Nanobody binding to the galactanase GanB

A protein surface that mixes charged side chains with nonpolar patches sets a binder two chemical tasks: to cover the nonpolar parts closely, and to supply partners for the polar groups that it strips of water. Here the surface belongs to arabinogalactan endo-beta-1,4-galactanase (GanB) from Cellvibrio japonicus, and the binder is a 121-residue nanobody.

Target sequence: NTGVADNTPFYVGADLSYVNEMESCGATYRDQGKKVDPFQLFADKGADLVRVRLWHNATWTKYSDLKDVSKTLKRAKNAGMKTLLDFHYSDTWTDPEKQFIPKAWAHITDTKELAKALYDYTTDTLASLDQQQLLPNLVQVGNETNIEILQAEDTLVHGIPNWQRNATLLNSGVNAVRDYSKKTGKPIQVVLHIAQPENALWWFKQAKENGVIDYDVIGLSYYPQWSEYSLPQLPDAIAELQNTYHKPVMIVETAYPWTLHNFDQAGNVLGEKAVQPEFPASPRGQLTYLLTLTQLVKSAGGMGVIYWEPAWVSTRCRTLWGKGSHWENASFFDATRKNNALPAFLFFKADYQASAQAE

Starting nanobody: EVQLVESGGGLVQPGGSLTLSCAASGFTVDHQWLAWYRQAPGKKRELVAGIYQGGKTYYMDSVKGRFTISRDNAKNSVYLQMNSLRAEDTAVYYCAKETFSRYGYDTSQHWGQGTLVTVSS

This is the structural model for those sequences.
């Protein structure tokens, strides 16, 4: 039993963590040639979930801190969308290779003490957001936690995860969310997030063996370029995860280029290697990729699809990665037409069929 | 610290075989994305073979059926079995641990120092 109820929502969403920064850098967003508020645009086009990253205390930027995240959550809620808060538990991006302890916790060497810091931070963050009527509907306890969260330098020496430590820390974050939800009576779903299906198949086995079981959703990043699972093979991995762990799978990150042209000096992450034979790097190809992926996820009994940073457009501002955007060719906005909306927005309202035989 | 040390290169006649080894330290090879690349003089480094985290392998067209990538978790090593060698296979061969970042910075790889394979009659 996958644990799926007939009433389980199917989310079509977007990670909009860059919008406030891009607007402060002078970006405008358009639909049919007219300037629009991007949060309202996503909602009007049918998006129902906004994901936003939270860094602990990234002193190199003014964004993705609690103040910025609160603004994003408020904009999403005002537009009528549900929210997913993505704790990175770091002062910078976390990904399959990097899960660095925040500077404020660098002095903590005892696992139980570190778990307490994690618990308190998670609880305090949720309480602060709740006071603003911004409590998220879903929370990720970590981002792409393929390796250990809160990596200590000694655990990096041999690249071998200490699963007793990892499980203690993960469960601490989960418990913080569970305890807050129980205390307040306000439901919050817990997501554990692994990049790529093949890694999730391995990771969740390790997690279960080490007592990490009290979560609601298996979150996956899916980028065909970096996965051994082709798009047609993806449903097999989803089914295996859902059948083995009885948790629905949600794709919490994906993207596809609408062009291979670069419109600024920042090199784009998704280049020629990202292109699949079935989906040209064109506006129609980007849309067709998303329609196909989302239908496959829906048919497999999955919980939804979230597109990563469709609003990270080119500006004159510098990010940690340099001037410009490394993602403008994967955004939903056409850099050649003053960031006018691309056809990819149609993926939010498409009519996706459940796994029933529709003939 | 991630380190990769290649060995097993040498001089071989056309049609011969060699086994390249890559000893890894600073990580375990189990469930890692690993690859072999080669670079002939005056040419760009090119992918030869790879093995994904889940064990699926892939090869460049010119080596399919002749080369086999594998890993040995007990020895923490990656191998490239090269059969039916041709003069065009002459190159420095590099073992790599594939790494990536999707959040707007360049994908980083960890490389060994390489081992020279010379195929000459």
């Amino acid at each position: 039993n996958t644990g799926v109820a007939d009433n389980t929502p199917f989310y079509v969403g977007a990670d909009l963590s860059y919008v406030n920064e891009m607007e402060s850098c002078g970006a405008t967003y358009r639909d049919q040639g007219k300037k629009v508020d991007p949060f309202q645009l996503f909602a009007d086009k049918g998006a129902d979930l906004v994901r936003v990253r939270l860094w602990h205390n990234a002193t190199w930027t003014k964004y993705s801190d609690l103040k910025d995240v609160s603004k994003t959550l408020k904009r999403a809620k005002n537009a009528g969308m549900k929210t997913l808060l993505d704790f990175h538990y770091s002062d910078t991006w976390t990904d399959p290779e990097k899960q660095f302890i925040p500077k404020a916790w660098a002095h903590i060497t005892d696992t139980k003490e570190l778990a307490k810091a994690l618990y308190d931070y998670t609880t305090d963050t949720l309480a602060s957001l709740d006071q603003q009527q911004l409590l998220p509907n879903l929370v990720q306890v970590g981002n792409e936690t393929n390796i250990e969260i809160l990596q200590a330098e000694d655990t990096l020496v041999h690249g071998i995860p200490n699963w007793q430590r990892n499980a203690t820390l993960l469960n601490s974050g989960v418990n913080a969310v569970r305890d807050y939800s129980k205390k307040t009576g306000k439901p919050i779903q817990v997501v554990l997030h692994i990049a790529q299906p093949e890694n999730a198949l391995w990771w969740f086995k390790q997690a279960k063996e080490n007592g990490v079981i009290d979560y609601d959703v298996i979150g996956l990043s899916y980028y065909p370029q970096w996965s051994e699972y082709s798009l047609p093979q993806l449903p097999d991995a989803i089914a295996e995860l859902q059948n083995t762990y009885h948790k629905p799978v949600m794709i919490v990150e994906t993207a596809y280029p609408w062009t291979l042209h670069n419109f600024d000096q920042a090199g784009n992450v998704l280049g020629e290697k990202a292109v699949q034979p079935e989906f040209p790097a064109s506006p129609r190809g980007q849309l067709t990729y998303l329609l196909t992926l989302t239908q496959l996820v829906k048919s497999a009994g999955g919980m939804g699809v979230i597109y990563w940073e469709p609003a990270w457009v080119s500006t004159r501002c510098r990010t940690l990665w340099g001037k410009g955007s490394h993602w403008e060719n994967a955004s939903f906005f056409d850099a050649t037409r003053k960031n006018n909306a691309l056809p990819a927005f149609l993926f939010f309202k498409a009519d996706y069929q459940a796994s029933a035989q529709a003939e | 610290e991630v380190q990769l040390v290649e060995s097993g290169g040498g001089l071989v006649q056309p049609g011969g075989s060699l086994t390249l080894s890559c000893a890894a330290s600073g990580f375990t090879v189990d469930h890692q994305w690993l690859a072999w690349y080669r670079q002939a003089p005056g040419k760009k480094r090119e992918l030869v073979a790879g093995i994904y985290q889940g064990g699926k392998t892939y090869y460049m067209d010119s080596v399919k059926g002749r080369f086999t990538i594998s890993r040995d978790n007990a020895k923490n090593s990656v191998y490239l079995q090269m059969n039916s060698l041709r003069a065009e296979d002459t190159a420095v061969y590099y073992c790599a641990k594939e790494t990536f970042s999707r959040y707007g910075y360049d994908t980083s790889q960890h490389w060994g120092q390489g081992t020279l394979v010379t195929v000459s009659s």

All structures and binding outcomes here come from computation rather than measurement. Residues are numbered sequentially along each chain, not by an antibody scheme. Each trial mutates the best design so far, called the reference, and is compared with it.

1. The starting nanobody has no reliable pose, so its contacts are unknown. How does binding respond to T to N at position 99 together with R to L at position 102, both in CDR3?

Prediction: Binding is impaired, and the start remains the reference. The variant cannot be placed reliably either, so no contact explains the loss.

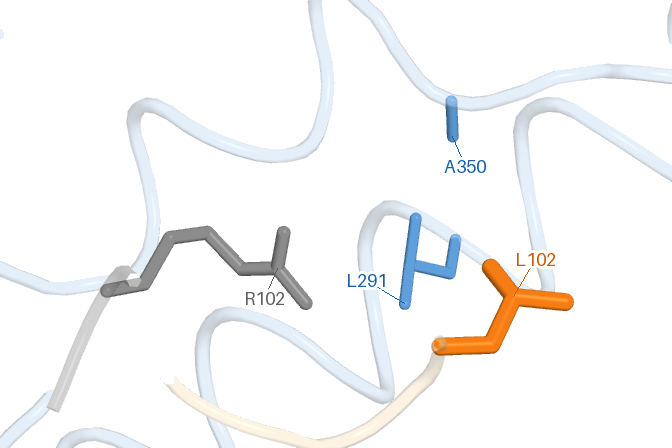
R to L at position 102 near target L291 and A350, with the reference overlaid on the variant's pose (old side chain gray, new orange, target residues blue). Each close-up shows one of several predicted models, with close polar atoms joined by dashes; the text goes by what most predictions agree on, which may be fewer bonds.

2. Would T to N at position 99 help or hurt if paired instead with F to E at position 100? Neither original CDR3 residue has a known partner.

Prediction: It would hurt, and the pair is dropped. The pose is still uncertain. Both trials share N99, but neither tests it alone.

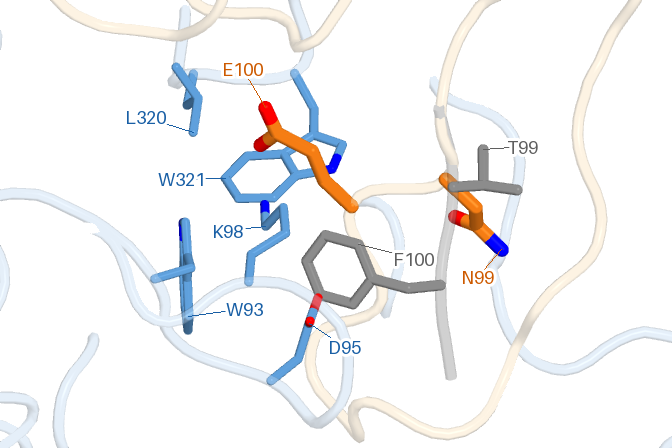
T to N at position 99 and F to E at position 100, overlaid on the variant's pose near target W93, D95, K98 and W321.

3. With the old contacts again unknown, does a CDR3 variant carrying K to R at position 97 and F to Y at position 100 bind more tightly than the reference?

Prediction: Yes, more tightly, and it becomes the reference. A defined pose appears, in which binder R97 forms a salt bridge with target E97 and binder Y100 rests against target P96 and W226. Charge pairing and aromatic packing may both contribute, but their shares cannot be separated.

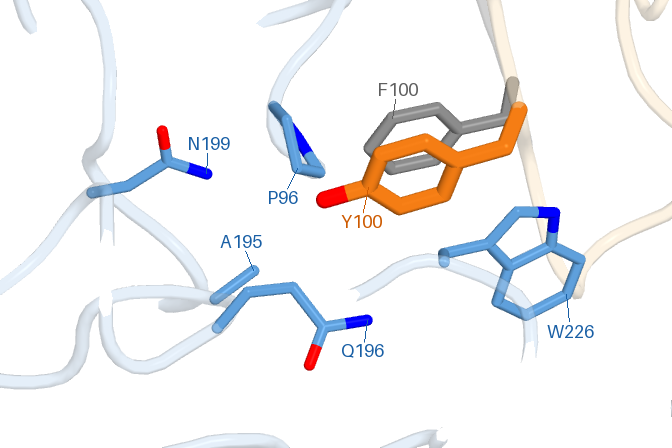
F to Y at position 100, with target P96, Q196, N199 and W226.

4. The backbone of binder G54, in CDR2, hydrogen-bonds to target E228, while binder R97 pairs with target E97. Would G to N at position 54 plus R to K at position 97 make the complex more or less stable?

Prediction: Much less stable, so the reference stands. No dependable pose remains. Lysine keeps the charge but lacks arginine's broad hydrogen-bonding group, and asparagine restricts the backbone more than glycine does. Either could matter.

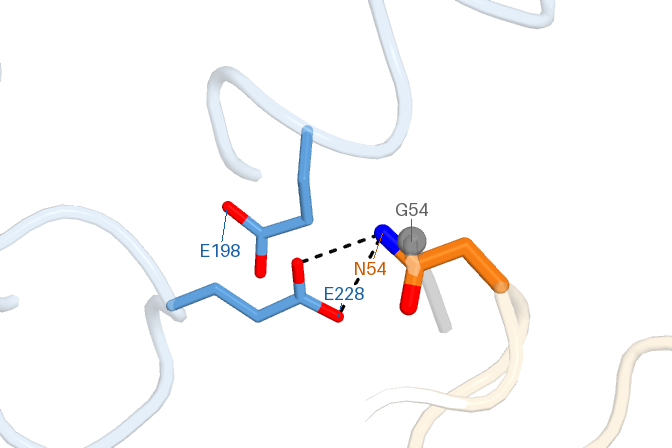
G to N at position 54, with target E198 and E228.

5. Binder K56, in CDR2, lies against target E228 and hydrogen-bonds to its backbone. What is the effect of K to Q at position 56 combined with R to K at position 97, the partner of target E97?

Prediction: Binding is severely impaired, and neither mutation is kept. The pose again becomes uncertain. Suspicion falls on K97, shared with trial 4, although each accompanying mutation could do harm of its own.

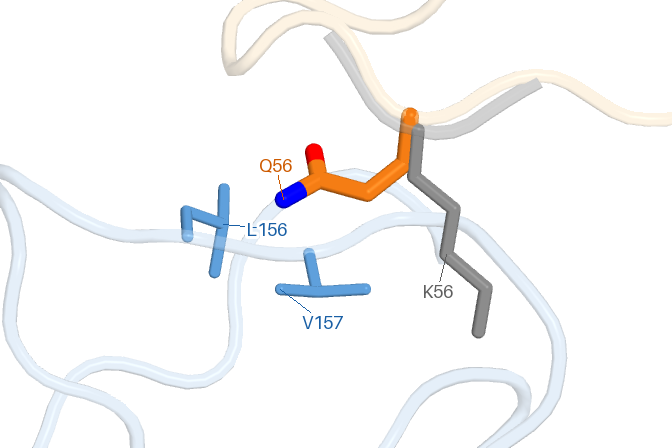
K to Q at position 56, overlaid on the variant's pose near target L156 and V157.

6. Binder S108, in CDR3, has no consistent contact with the target. Would S to M at position 108 help or hurt?

Prediction: Neither, really, and the reference is retained. Methionine also finds no steady partner. Elsewhere, binder E1 meets target L156, and binder Y103 hydrogen-bonds to target N143 and the backbone of target T94, without net benefit.

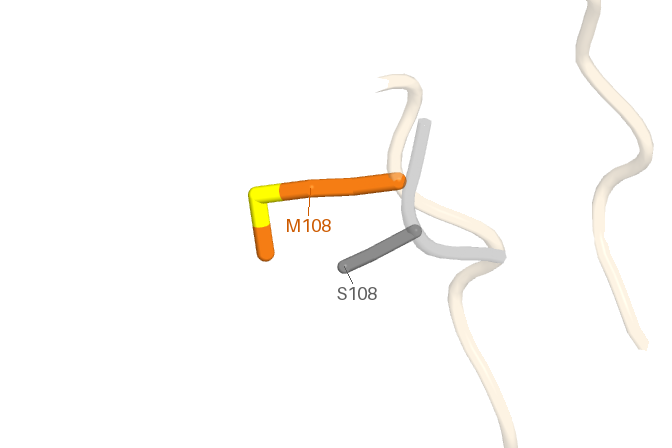
S to M at position 108, overlaid on the variant's pose, with no target residue near enough to draw.

7. Does replacing the same unengaged serine, by S to Y at position 108, give tighter binding than the reference?

Prediction: Yes, far tighter, and this variant becomes the reference. Binder Y108 packs against target E97. Its broad, rigid ring probably offers a contact surface that neither small serine nor flexible methionine holds in place.

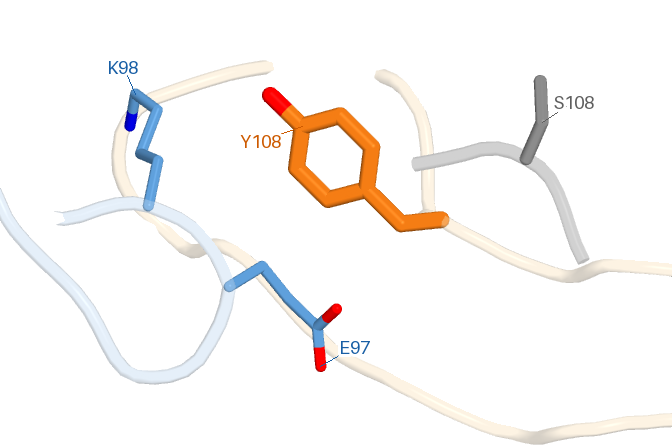
S to Y at position 108, with target E97 and K98.

8. Binder G54 bonds to target E228 through its backbone. With G to S at position 54 alone, would the complex be more or less stable?

Prediction: Much less stable, so glycine stays. Serine keeps the backbone bond and adds a hydrogen bond to target E228, and new contacts form elsewhere with target V157 and E198. However, binder H31, Y52 and K56 lose interactions with target N199, S227 and the E228 backbone, respectively. A side chain here seems to shift the loop at a cost exceeding the gains.

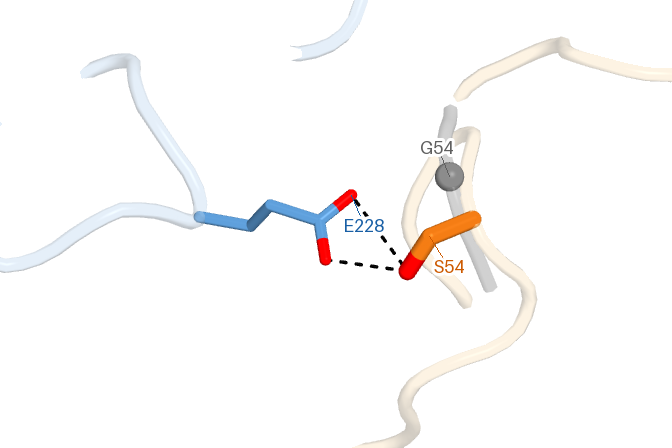
G to S at position 54, with target E228.

9. Binder Q53, in CDR2, leans on target N199. How does Q to N at position 53 affect binding?

Prediction: Binding is greatly impaired, and glutamine is retained. The variant has no trustworthy pose. The amide may be poorly placed when it sits one carbon nearer the backbone, but there are no contacts to confirm this.

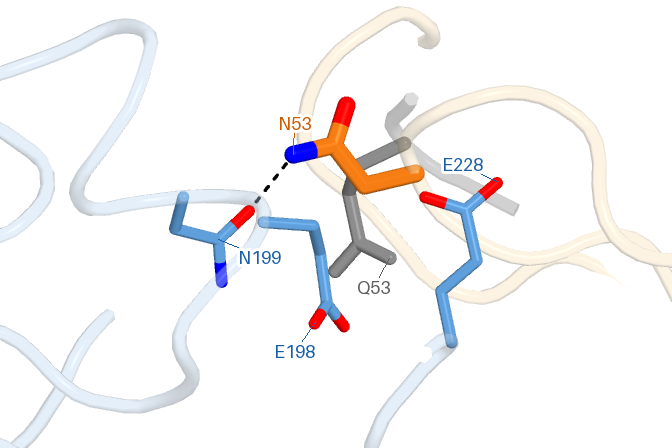
Q to N at position 53, with target E198, N199 and E228.

10. Would Q to T at position 53, at the same contact with target N199, help or hurt?

Prediction: Neither to any clear degree, so the reference stands. Binder T53 hydrogen-bonds to target N199. Binder Y100 gains contacts with target Q196 and E198 but leaves target W226, and binder R102 leaves target W308. These and other exchanges apparently cancel. Since threonine is also short, length alone cannot explain trial 9.

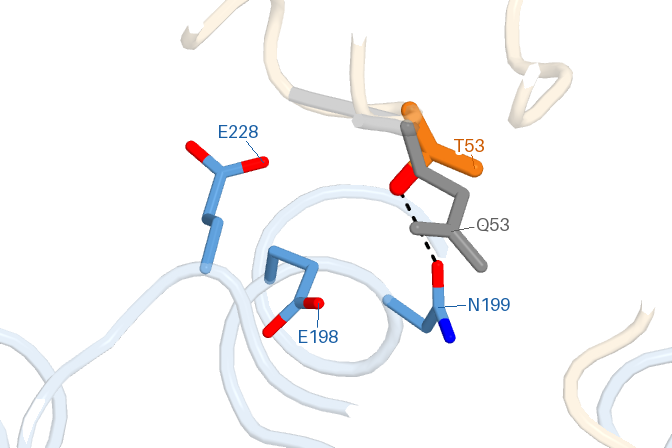
Q to T at position 53, with target E198, N199 and E228.

11. Binder R97 makes its salt bridge with target E97 and also touches target H158. Does the variant with R to T at position 97 bind more tightly?

Prediction: Yes, and it becomes the reference. Binder T97 has no lasting target contact, and the nanobody adopts a different pose, with CDR3 against target R284 and P343. Arginine may have favored the earlier arrangement, while small, neutral threonine permits a better one that lysine does not. The contacts at position 97 do not themselves explain the gain.

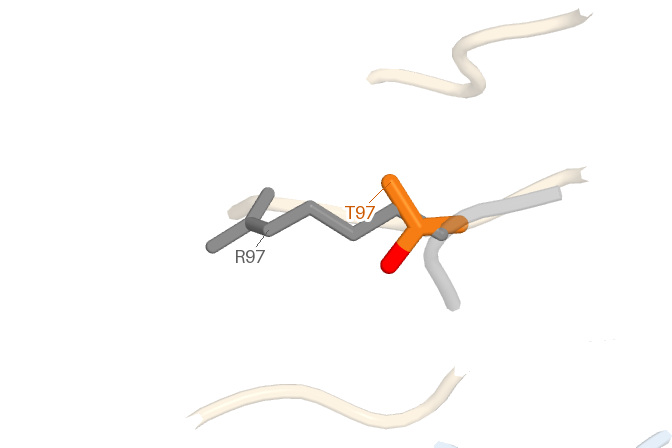
R to T at position 97, overlaid on the variant's pose, with no target residue near enough to draw.

12. In CDR3, binder Y105 now hydrogen-bonds to target D31 and K45 and nestles among target K45, A341, L342, P343 and L346. Binder T107 hydrogen-bonds to target R284 and packs against it and target P343. What happens to binding with Y to H at position 105 and T to W at position 107?

Prediction: It is severely impaired, and both mutations are discarded. The pose is no longer well defined. Histidine probably lacks tyrosine's reach and nonpolar surface, and tryptophan may crowd a space suited to threonine, but the effects are not separated.

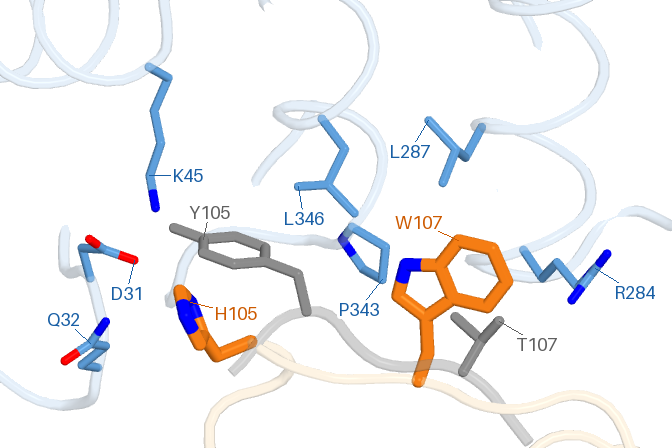
Y to H at position 105 and T to W at position 107, with target D31, K45, R284, P343 and L346.

13. Binder Q109, in CDR3, rests against target R284. Would Q to E at position 109 make the complex more or less stable?

Prediction: About equally stable, so glutamine stays. Binder E109 keeps the packing and adds a salt bridge to target R284, while binder Y105 gains contact with target F345 but loses its hydrogen bond to target K45. That loss, or the cost of dehydrating a carboxylate, may offset the charge pair.

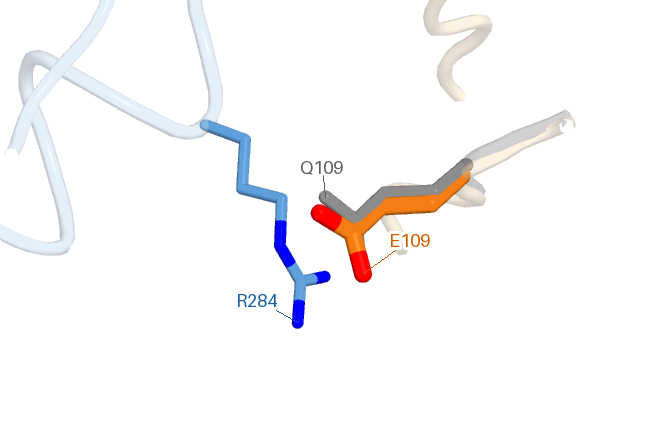
Q to E at position 109, with target R284.

14. Binder G54 only grazes target H261, and binder Y103, in CDR3, just brushes target Q32. Would G to Y at position 54 with Y to S at position 103 help or hurt?

Prediction: They would hurt badly, and the reference is retained. Binder Y54 packs against target H261, binder S103 still skims target Q32, and binder Y100 gains a hydrogen bond to target R337. However, binder Q53 loses its packing and backbone bond with target H261, and binder Y52 leaves target T259. The added ring plausibly displaces CDR2, though S103 may also contribute.

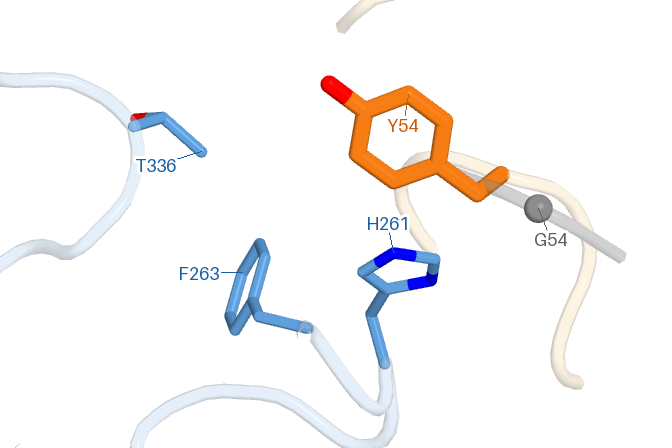
G to Y at position 54, with target H261, F263 and T336.

The best design overall comes from trial 11 and is predicted to bind far better than the start. It carries K to T at position 97, F to Y at position 100 and S to Y at position 108.

Final nanobody: EVQLVESGGGLVQPGGSLTLSCAASGFTVDHQWLAWYRQAPGKKRELVAGIYQGGKTYYMDSVKGRFTISRDNAKNSVYLQMNSLRAEDTAVYYCATETYSRYGYDTYQHWGQGTLVTVSS

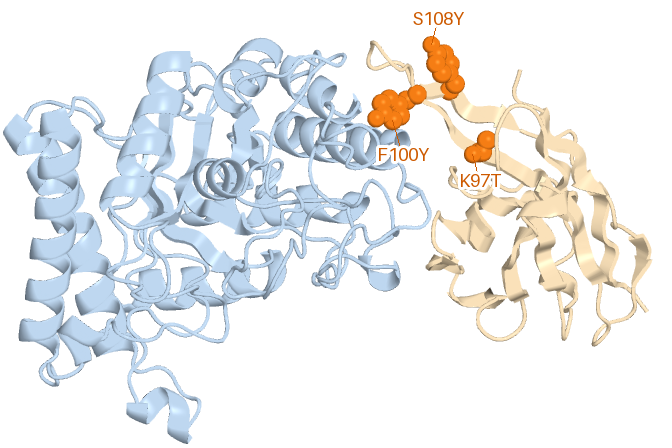
The whole final complex, with the target pale blue, the binder pale orange and side chains that differ from the start as orange spheres.

For this target, the predictions favor CDR3 tyrosines that combine ring packing with hydrogen bonding. Binder Y100 lies against target P283, R337, L342 and P343 and bonds to target D334, while binder Y105 covers the patch around target L346 and bonds to target D31 and K45. Polar binder residues E98, T107 and Q109 surround target R284, where an extra negative charge brings no clear gain.

Outside CDR3, binder W33 and L47 cover target P280, binder Y52, Q53 and K56 line the target loop from T259 to H261, and binder Y58, Y59 and K64 engage target E272. Most of these positions are untested by mutation.

The predictions also favor threonine over arginine at binder position 97, glycine at 54 and tyrosine at 108, although the benefit of Y108 is shown only in the earlier pose. They disfavor adding a side chain at 54, asparagine at 53 in that earlier pose, and shrinking Y105 while enlarging T107. An added contact is not expected to strengthen binding if it costs its neighbors theirs.